Biochemist: What surface does this nanobody cover on its target, a DUF2190 family protein from Chitinophagaceae? Both chains are numbered sequentially.

Target: MLNQIQSGYSLQLAAPADGVVGGQMYGVGNFIGVVVADAAEGEQFTLVIKGAFDAVKKKAGEAWSQGDALYYSADDGLTKTAGADPVLPLAGYAYADAASADVVGSILLK

Starting nanobody: DVQLQASGGGSVQAGGSLRLSCVASQNSIFRYYVGWYRQVPGSQRERVALIVDDDIEYAGSVEGRFTISRDNAKNSIYLQMNNLKPEDSAVYYCRANSYRGYWGQGTQVTVSS

This is the structural model for those sequences.
Amino acid sequence: MLNQIQSGYSLQLAAPADGVVGGQMYGVGNFIGVVVADAAEGEQFTLVIKGAFDAVKKKAGEAWSQGDALYYSADDGLTKTAGADPVLPLAGYAYADAASADVVGSILLK
Amino acid sequence: DVQLQASGGGSVQAGGSLRLSCVASQNSIFRYYVGWYRQVPGSQRERVALIVDDDIEYAGSVEGRFTISRDNAKNSIYLQMNNLKPEDSAVYYCRANSYRGYWGQGTQVTVSS
Repeated sequence: MLNQIQSGYSLQLAAPADGVVGGQMYGVGNFIGVVVADAAEGEQFTLVIKGAFDAVKKKAGEAWSQGDALYYSADDGLTKTAGADPVLPLAGYAYADAASADVVGSILLK
Repeated sequence: DVQLQASGGGSVQAGGSLRLSCVASQNSIFRYYVGWYRQVPGSQRERVALIVDDDIEYAGSVEGRFTISRDNAKNSIYLQMNNLKPEDSAVYYCRANSYRGYWGQGTQVTVSS
């Protein structure tokens, strides 16, 4: 008996009130990923939760070393600081180094 | 399909200015990620200027001389290049949307001393 729903590399979700933009990172609880294509509020969209991605929003002022754990903040983008109250969800690991002043980086999703 | 059309390149003497434009074929393509890149033959493409959401970044070699801007009403982004130097000579490319990576065709900038 097959109980698999799908491969688990992506999710189908309904877009939030402000919609989503292709290429942005997006999170629902611990599901963190990259949006495939634009979607308006209530439309279905694909969130890719596996793979390596460049040009994802990075919290300015943090230098990354390859392999650093990265946590998702909707406001700041990816950060090395998991924070507290609330604790930010783990998104993945730095795929490459990034300079402190960079506003984007590369991530391997968890 | 989304198409990006870059223009505004040309030849200019050192110290001069040029303004590059990039127009998208569809609305909203420039809402989140927009950037300008350049490439000299035999080298990798270098990111020159970037807007991600509301954050702006410039390559150190152009900071203070180049300004990226966005006009969503015109589906356009721009690169104002002031005080141009011979080392700024390259093909300049616009880019939108980081996942799909839409690219313009490129526009040649040549700066003579």

Structural biologist: It covers a largely nonpolar patch of strands and loops with charged edges. CDR1 lies against the target's V21, Q24 and A55, CDR2 against K57 and D102 to V104, and CDR3 against G22, G23, V34, V36 and F53. All structures and binding effects here are computed predictions, not laboratory measurements.

Biochemist: What does E57G do in the binder's CDR2?

Structural biologist: Computed binding goes up, so G57 is kept. The glutamate touches the target's D102 and V103 and hydrogen-bonds to the V103 backbone, but it puts two negative charges close together. Glycine only grazes V103, while the binder's V52 gains contact there. Relief of repulsion and crowding probably outweighs the lost bond.

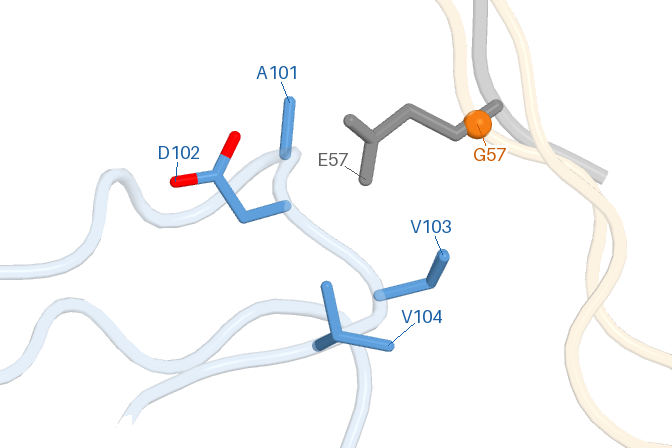
E57G beside the target's D102 and V103, with the old side chain gray, the new one orange and target residues blue. These views use one predicted model apiece and draw its polar contacts as dashes; the text goes by what most predictions agree on, which may be fewer bonds.

Biochemist: What about V52T and D55Y in CDR2, with Y99F in CDR3?

Structural biologist: Computed binding falls far below the best design so far. The original residues all cover nonpolar surface: V52 and D55 near the target's V103, and Y99 on its V34, V36, V48 and F53. The variant has no reliable pose, so no single replacement can be blamed.

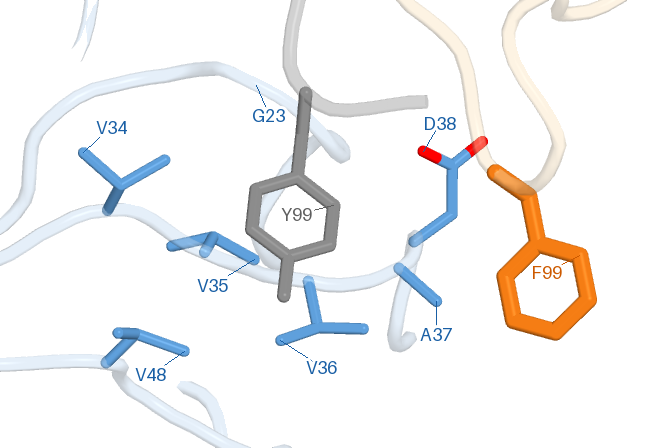
Y99F near the target's V34, V36 and V48, with the variant laid onto the earlier design's pose.

Biochemist: And R95K, at the base of CDR3?

Structural biologist: Computed binding hardly moves, and R95 stays. Arginine only brushes the target's D54, and lysine makes no lasting contact. Keeping the charge at so marginal a contact may explain the indifference.

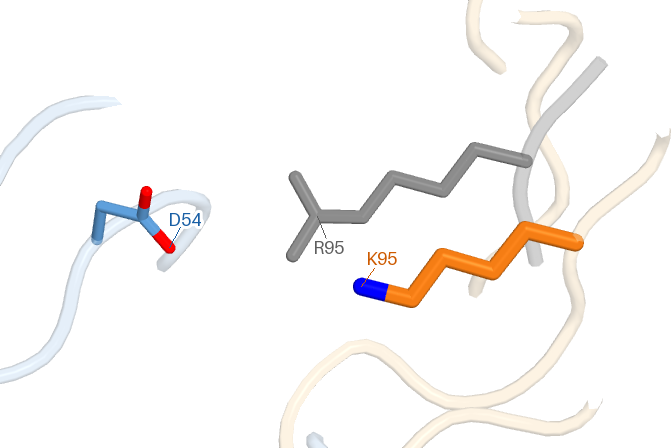
R95K near the target's D54.

Biochemist: How does N97V fare in the same loop?

Structural biologist: It raises computed binding and is carried forward. Asparagine skims the target's G22 and G23, whereas valine rests on A55, a good match for a small nonpolar group. The binder's R31 gains a salt bridge to D38 and its Y32 a hydrogen bond to the A55 backbone, though Y32 leaves V21 and S98 loses its bond to G23. The benefit may come from this wider resettling.

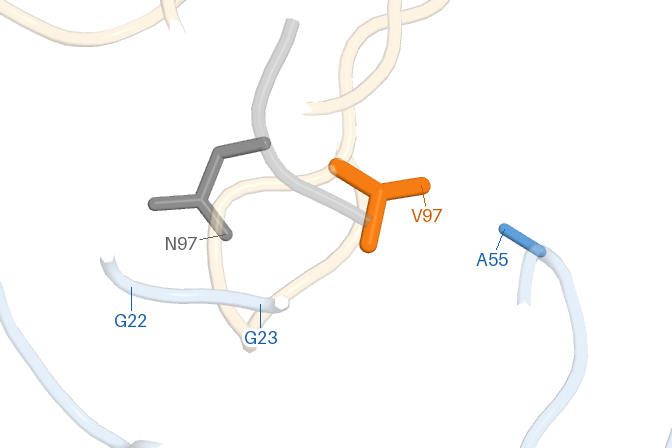
N97V with the target's G22, G23 and A55.

Biochemist: What happens with D53E and I56M in CDR2?

Structural biologist: Computed binding rises sharply, and both are kept. Either acid forms a salt bridge with the target's K57, and either residue at 56 scarcely reaches V103. The binder's R47 even loses a salt bridge to D102. Glutamate's longer reach might suit the lysine, but this trial cannot separate the replacements.

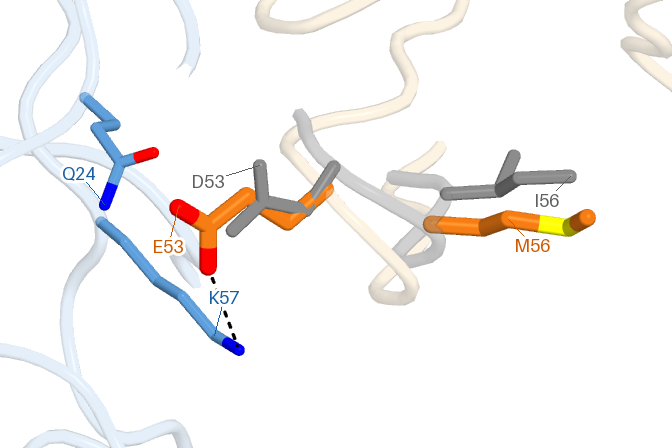
D53E and I56M, with the target's Q24 and K57.

Biochemist: And S28G in CDR1?

Structural biologist: Down goes computed binding, so serine stays. Its hydrogen bond to the target's D38 gives way to a faint contact. That loss, or glycine's extra flexibility, could be the cost.

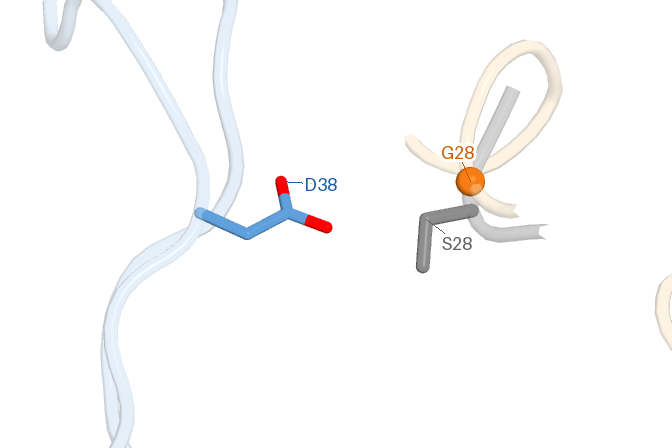
S28G beside the target's D38.

Biochemist: What if M56I restores the isoleucine?

Structural biologist: Computed binding is essentially unchanged, and M56 remains. Both side chains lie at the fringe of the target's V103. This points to D53E as the source of the earlier gain.

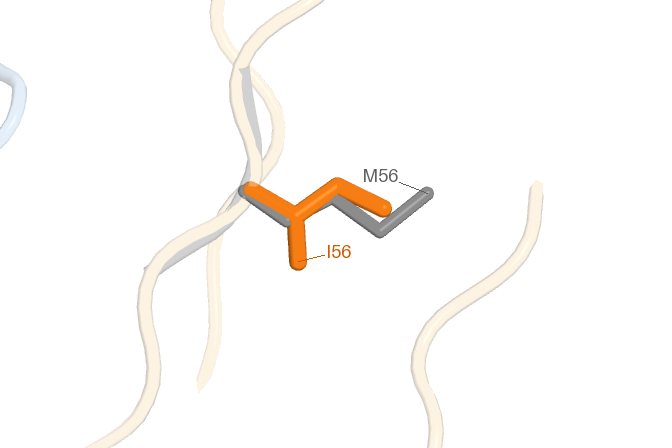
M56I, with no target residue close enough to be drawn.

Biochemist: How about the binder's V34A, D55V and G101S, one in each CDR?

Structural biologist: Together they lift computed binding, making this the best design so far. Positions 34 and 101 have no steady contact before or after. At 55, valine replaces a charged group against the target's V103, a plausible improvement, though nothing isolates it. The binder's S28 loses its bond to D38, so that bond appears dispensable here.

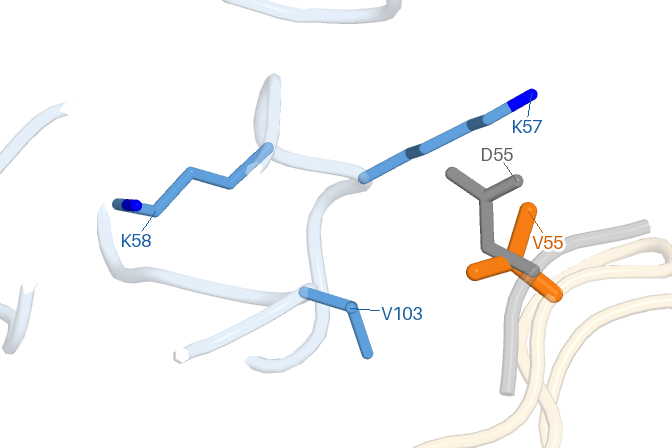
D55V with the target's K57, K58 and V103.

Biochemist: What do E53D, G57S and V97R do?

Structural biologist: They bring a steep drop in computed binding. Aspartate keeps the salt bridge to the target's K57, serine settles against V103, and arginine hydrogen-bonds to the backbone of G23, D54 and A55. However, the binder's Y32 loses its bonds to the A55 and K57 backbone, and Y33 leaves V104. The new bonds apparently fail to compensate, though blame cannot be divided.

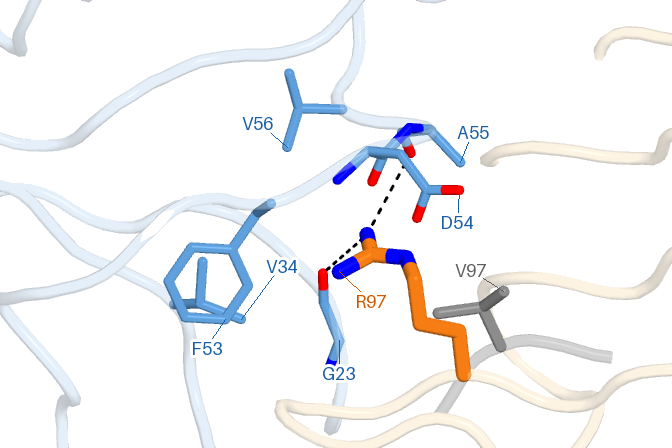
V97R among the target's G23, D54 and A55.

Biochemist: And Y32F with V52N?

Structural biologist: Computed binding goes down a long way, and no dependable pose emerges. Y32 normally lies on the target's G23 and Q24 and bonds to the A55 and K57 backbone, and phenylalanine lacks its hydroxyl. Asparagine puts a polar amide where V52 meets K57, V103 and V104. Either could be responsible.

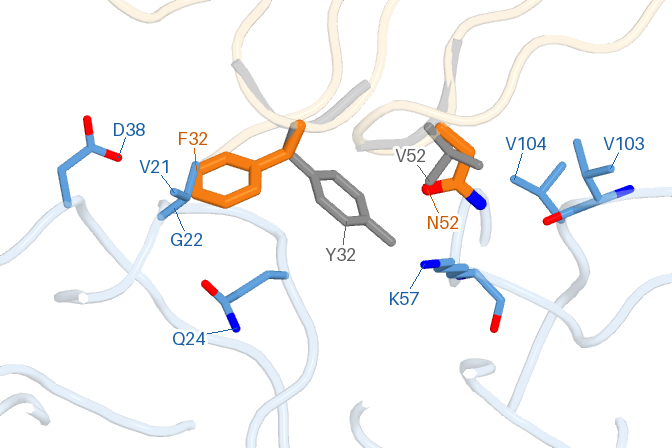
Y32F and V52N near the target's Q24, K57, V103 and V104, with the variant laid onto the earlier design's pose.

Biochemist: What does V97Y do by itself?

Structural biologist: It lowers computed binding greatly. Tyrosine still touches the target's A55 and adds G23. The binder's D54 gains a salt bridge to K57, and its S98 a bond to the G22 backbone. These contacts do not explain the fall, but the ring may be too bulky for valine's place.

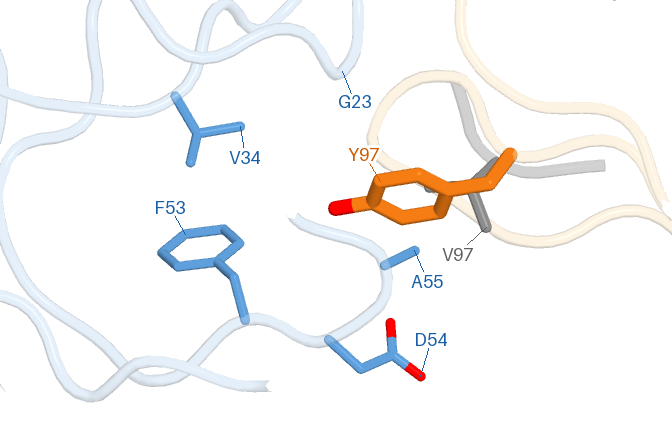
V97Y with the target's G23, F53 and A55.

Biochemist: How do Y33Q, V52I and S98A compare?

Structural biologist: Computed binding is much lower. Glutamine trades the tyrosine's packing on the target's A55 and V104 for a bond to the A55 backbone, which the binder's Y32 loses. Isoleucine keeps valine's partners, and alanine, like serine, is peripheral. Losing the ring is a reasonable but unproven suspect.

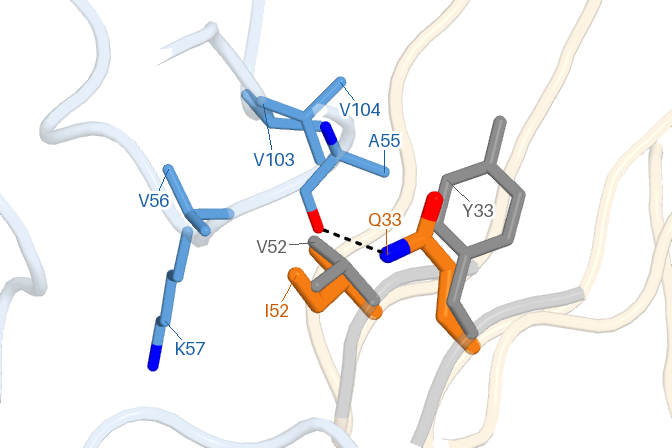
V52I and Y33Q with the target's A55, K57, V103 and V104.

Biochemist: And Y99F alone?

Structural biologist: Computed binding holds level, and tyrosine is retained. Phenylalanine covers the same target residues, V34, V36, V48 and F53, so the hydroxyl seems unnecessary. The earlier trial containing Y99F therefore probably suffers from its CDR2 replacements.

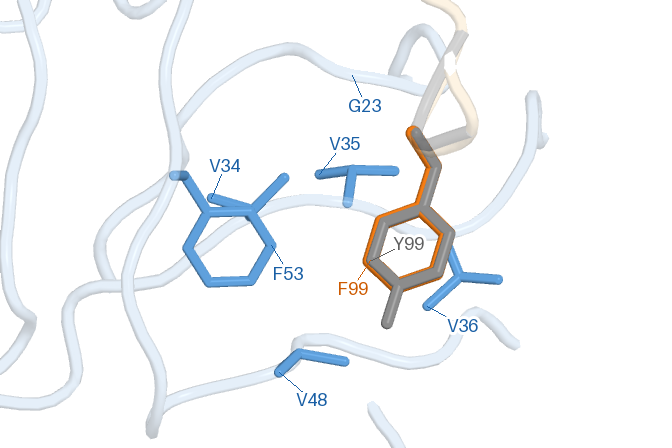
Y99F against the target's V34, V36, V48 and F53.

Biochemist: What about V97P?

Structural biologist: Computed binding plunges. Proline still sits on the target's A55, but the binder's Y32 loses its bond to that backbone, even as S28 regains D38. Proline's constrained backbone may reshape CDR3 and disturb its neighbours.

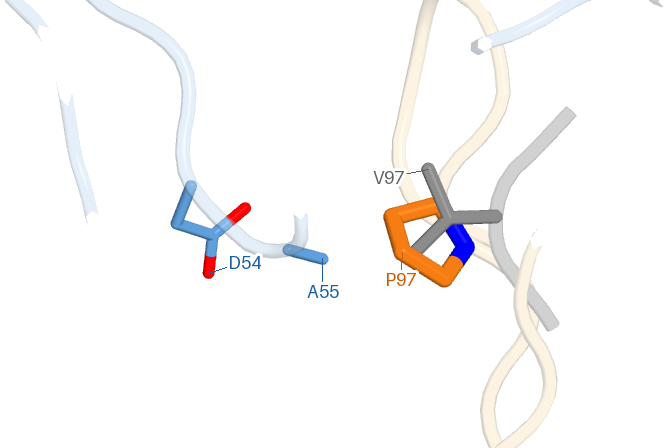
V97P beside the target's D54 and A55.

Biochemist: What comes of G57A with S98G?

Structural biologist: The pair reduces computed binding. Alanine presses on the target's V103 more than glycine does. At 98, glycine loses serine's slight touch on V36, and the binder's Y99 slips off the target's V34. Crowding in CDR2 or a looser CDR3 could each contribute.

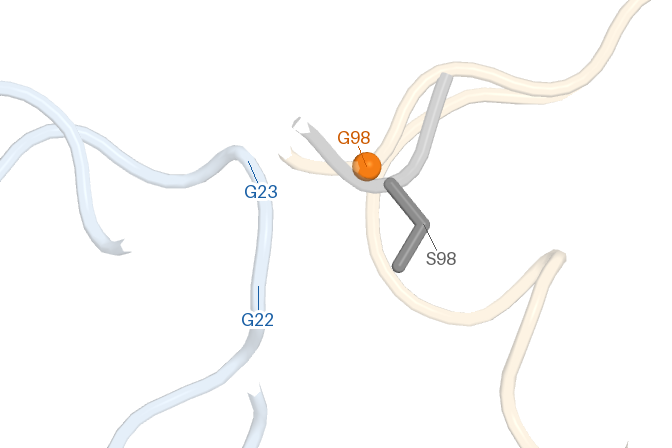
S98G near the target's G22 and G23.

Biochemist: And Y99I?

Structural biologist: Computed binding goes down heavily. Isoleucine reaches only the target's V36, abandoning V34, V48 and F53, and the binder's V97 comes off A55. Since phenylalanine is tolerated, this patch seems to need a broad ring as well as nonpolar character.

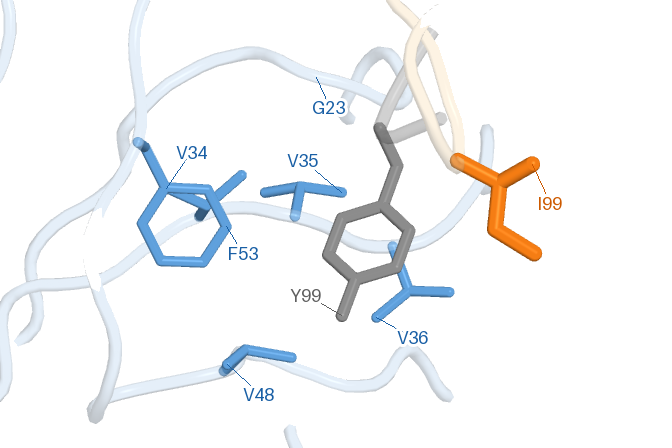
Y99I with the target's V34, V36, V48 and F53.

Biochemist: What does G57V do?

Structural biologist: Computed binding declines. Valine gains contact with the target's V103, but the binder's L50 loses V103 and V104, and V52 loses K57. Recovery of the bond from S28 to D38 does not offset this. A side chain here seems to displace its neighbours, consistent with glycine also beating glutamate.

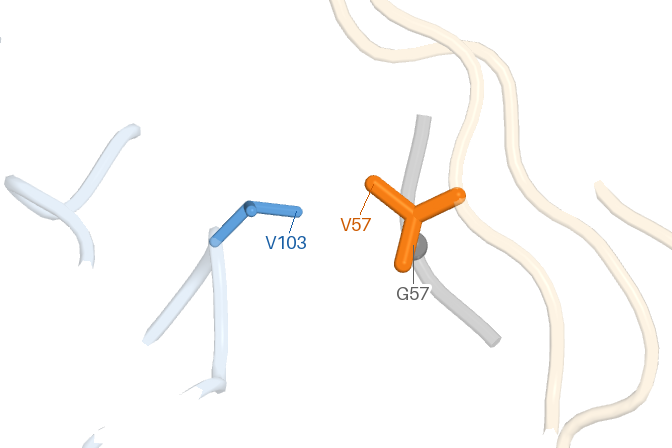
G57V against the target's V103.

Biochemist: Which design is best overall?

Structural biologist: The one carrying V34A, D53E, D55V, I56M, E57G, N97V and G101S. Its computed binding is far above the start, and its interface is predicted with confidence.

Final nanobody: DVQLQASGGGSVQAGGSLRLSCVASQNSIFRYYAGWYRQVPGSQRERVALIVEDVMGYAGSVEGRFTISRDNAKNSIYLQMNNLKPEDSAVYYCRAVSYRSYWGQGTQVTVSS

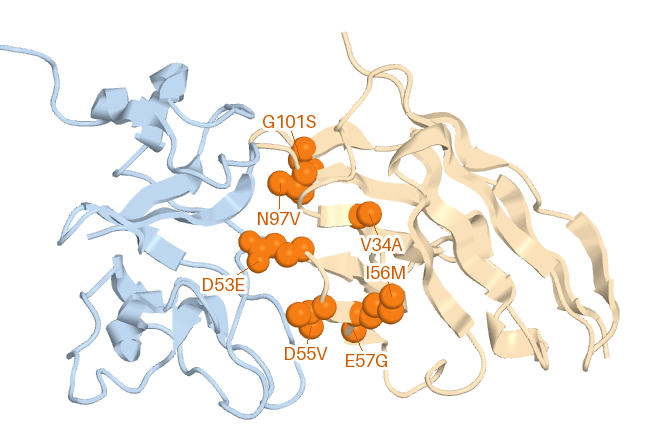
The final complex, with the target pale blue, the binder pale orange and side chains that differ from the start as orange spheres.

Biochemist: So what does this target want from a binder?

Structural biologist: The predictions favor an aromatic ring at binder position 99, over the target's V34, V36, V48 and F53, and a compact valine at 97, on A55. They favor glutamate at 53, facing K57, and glycine at 57, apparently leaving room for L50, V52 and V55 around the target's V103 and V104.

The binder's Y32 bonds to the target's backbone, Y33 covers A55 and V104, and R31 and R95 pair with D38 and D54. Of these four, only R95 is replaced alone, with little effect. Position 56 accepts methionine or isoleucine, while 28 prefers serine to glycine.

The predictions argue against glutamate or valine at 57, tyrosine or proline at 97, and isoleucine at 99. They also warn against adding contacts that dislodge neighbouring ones.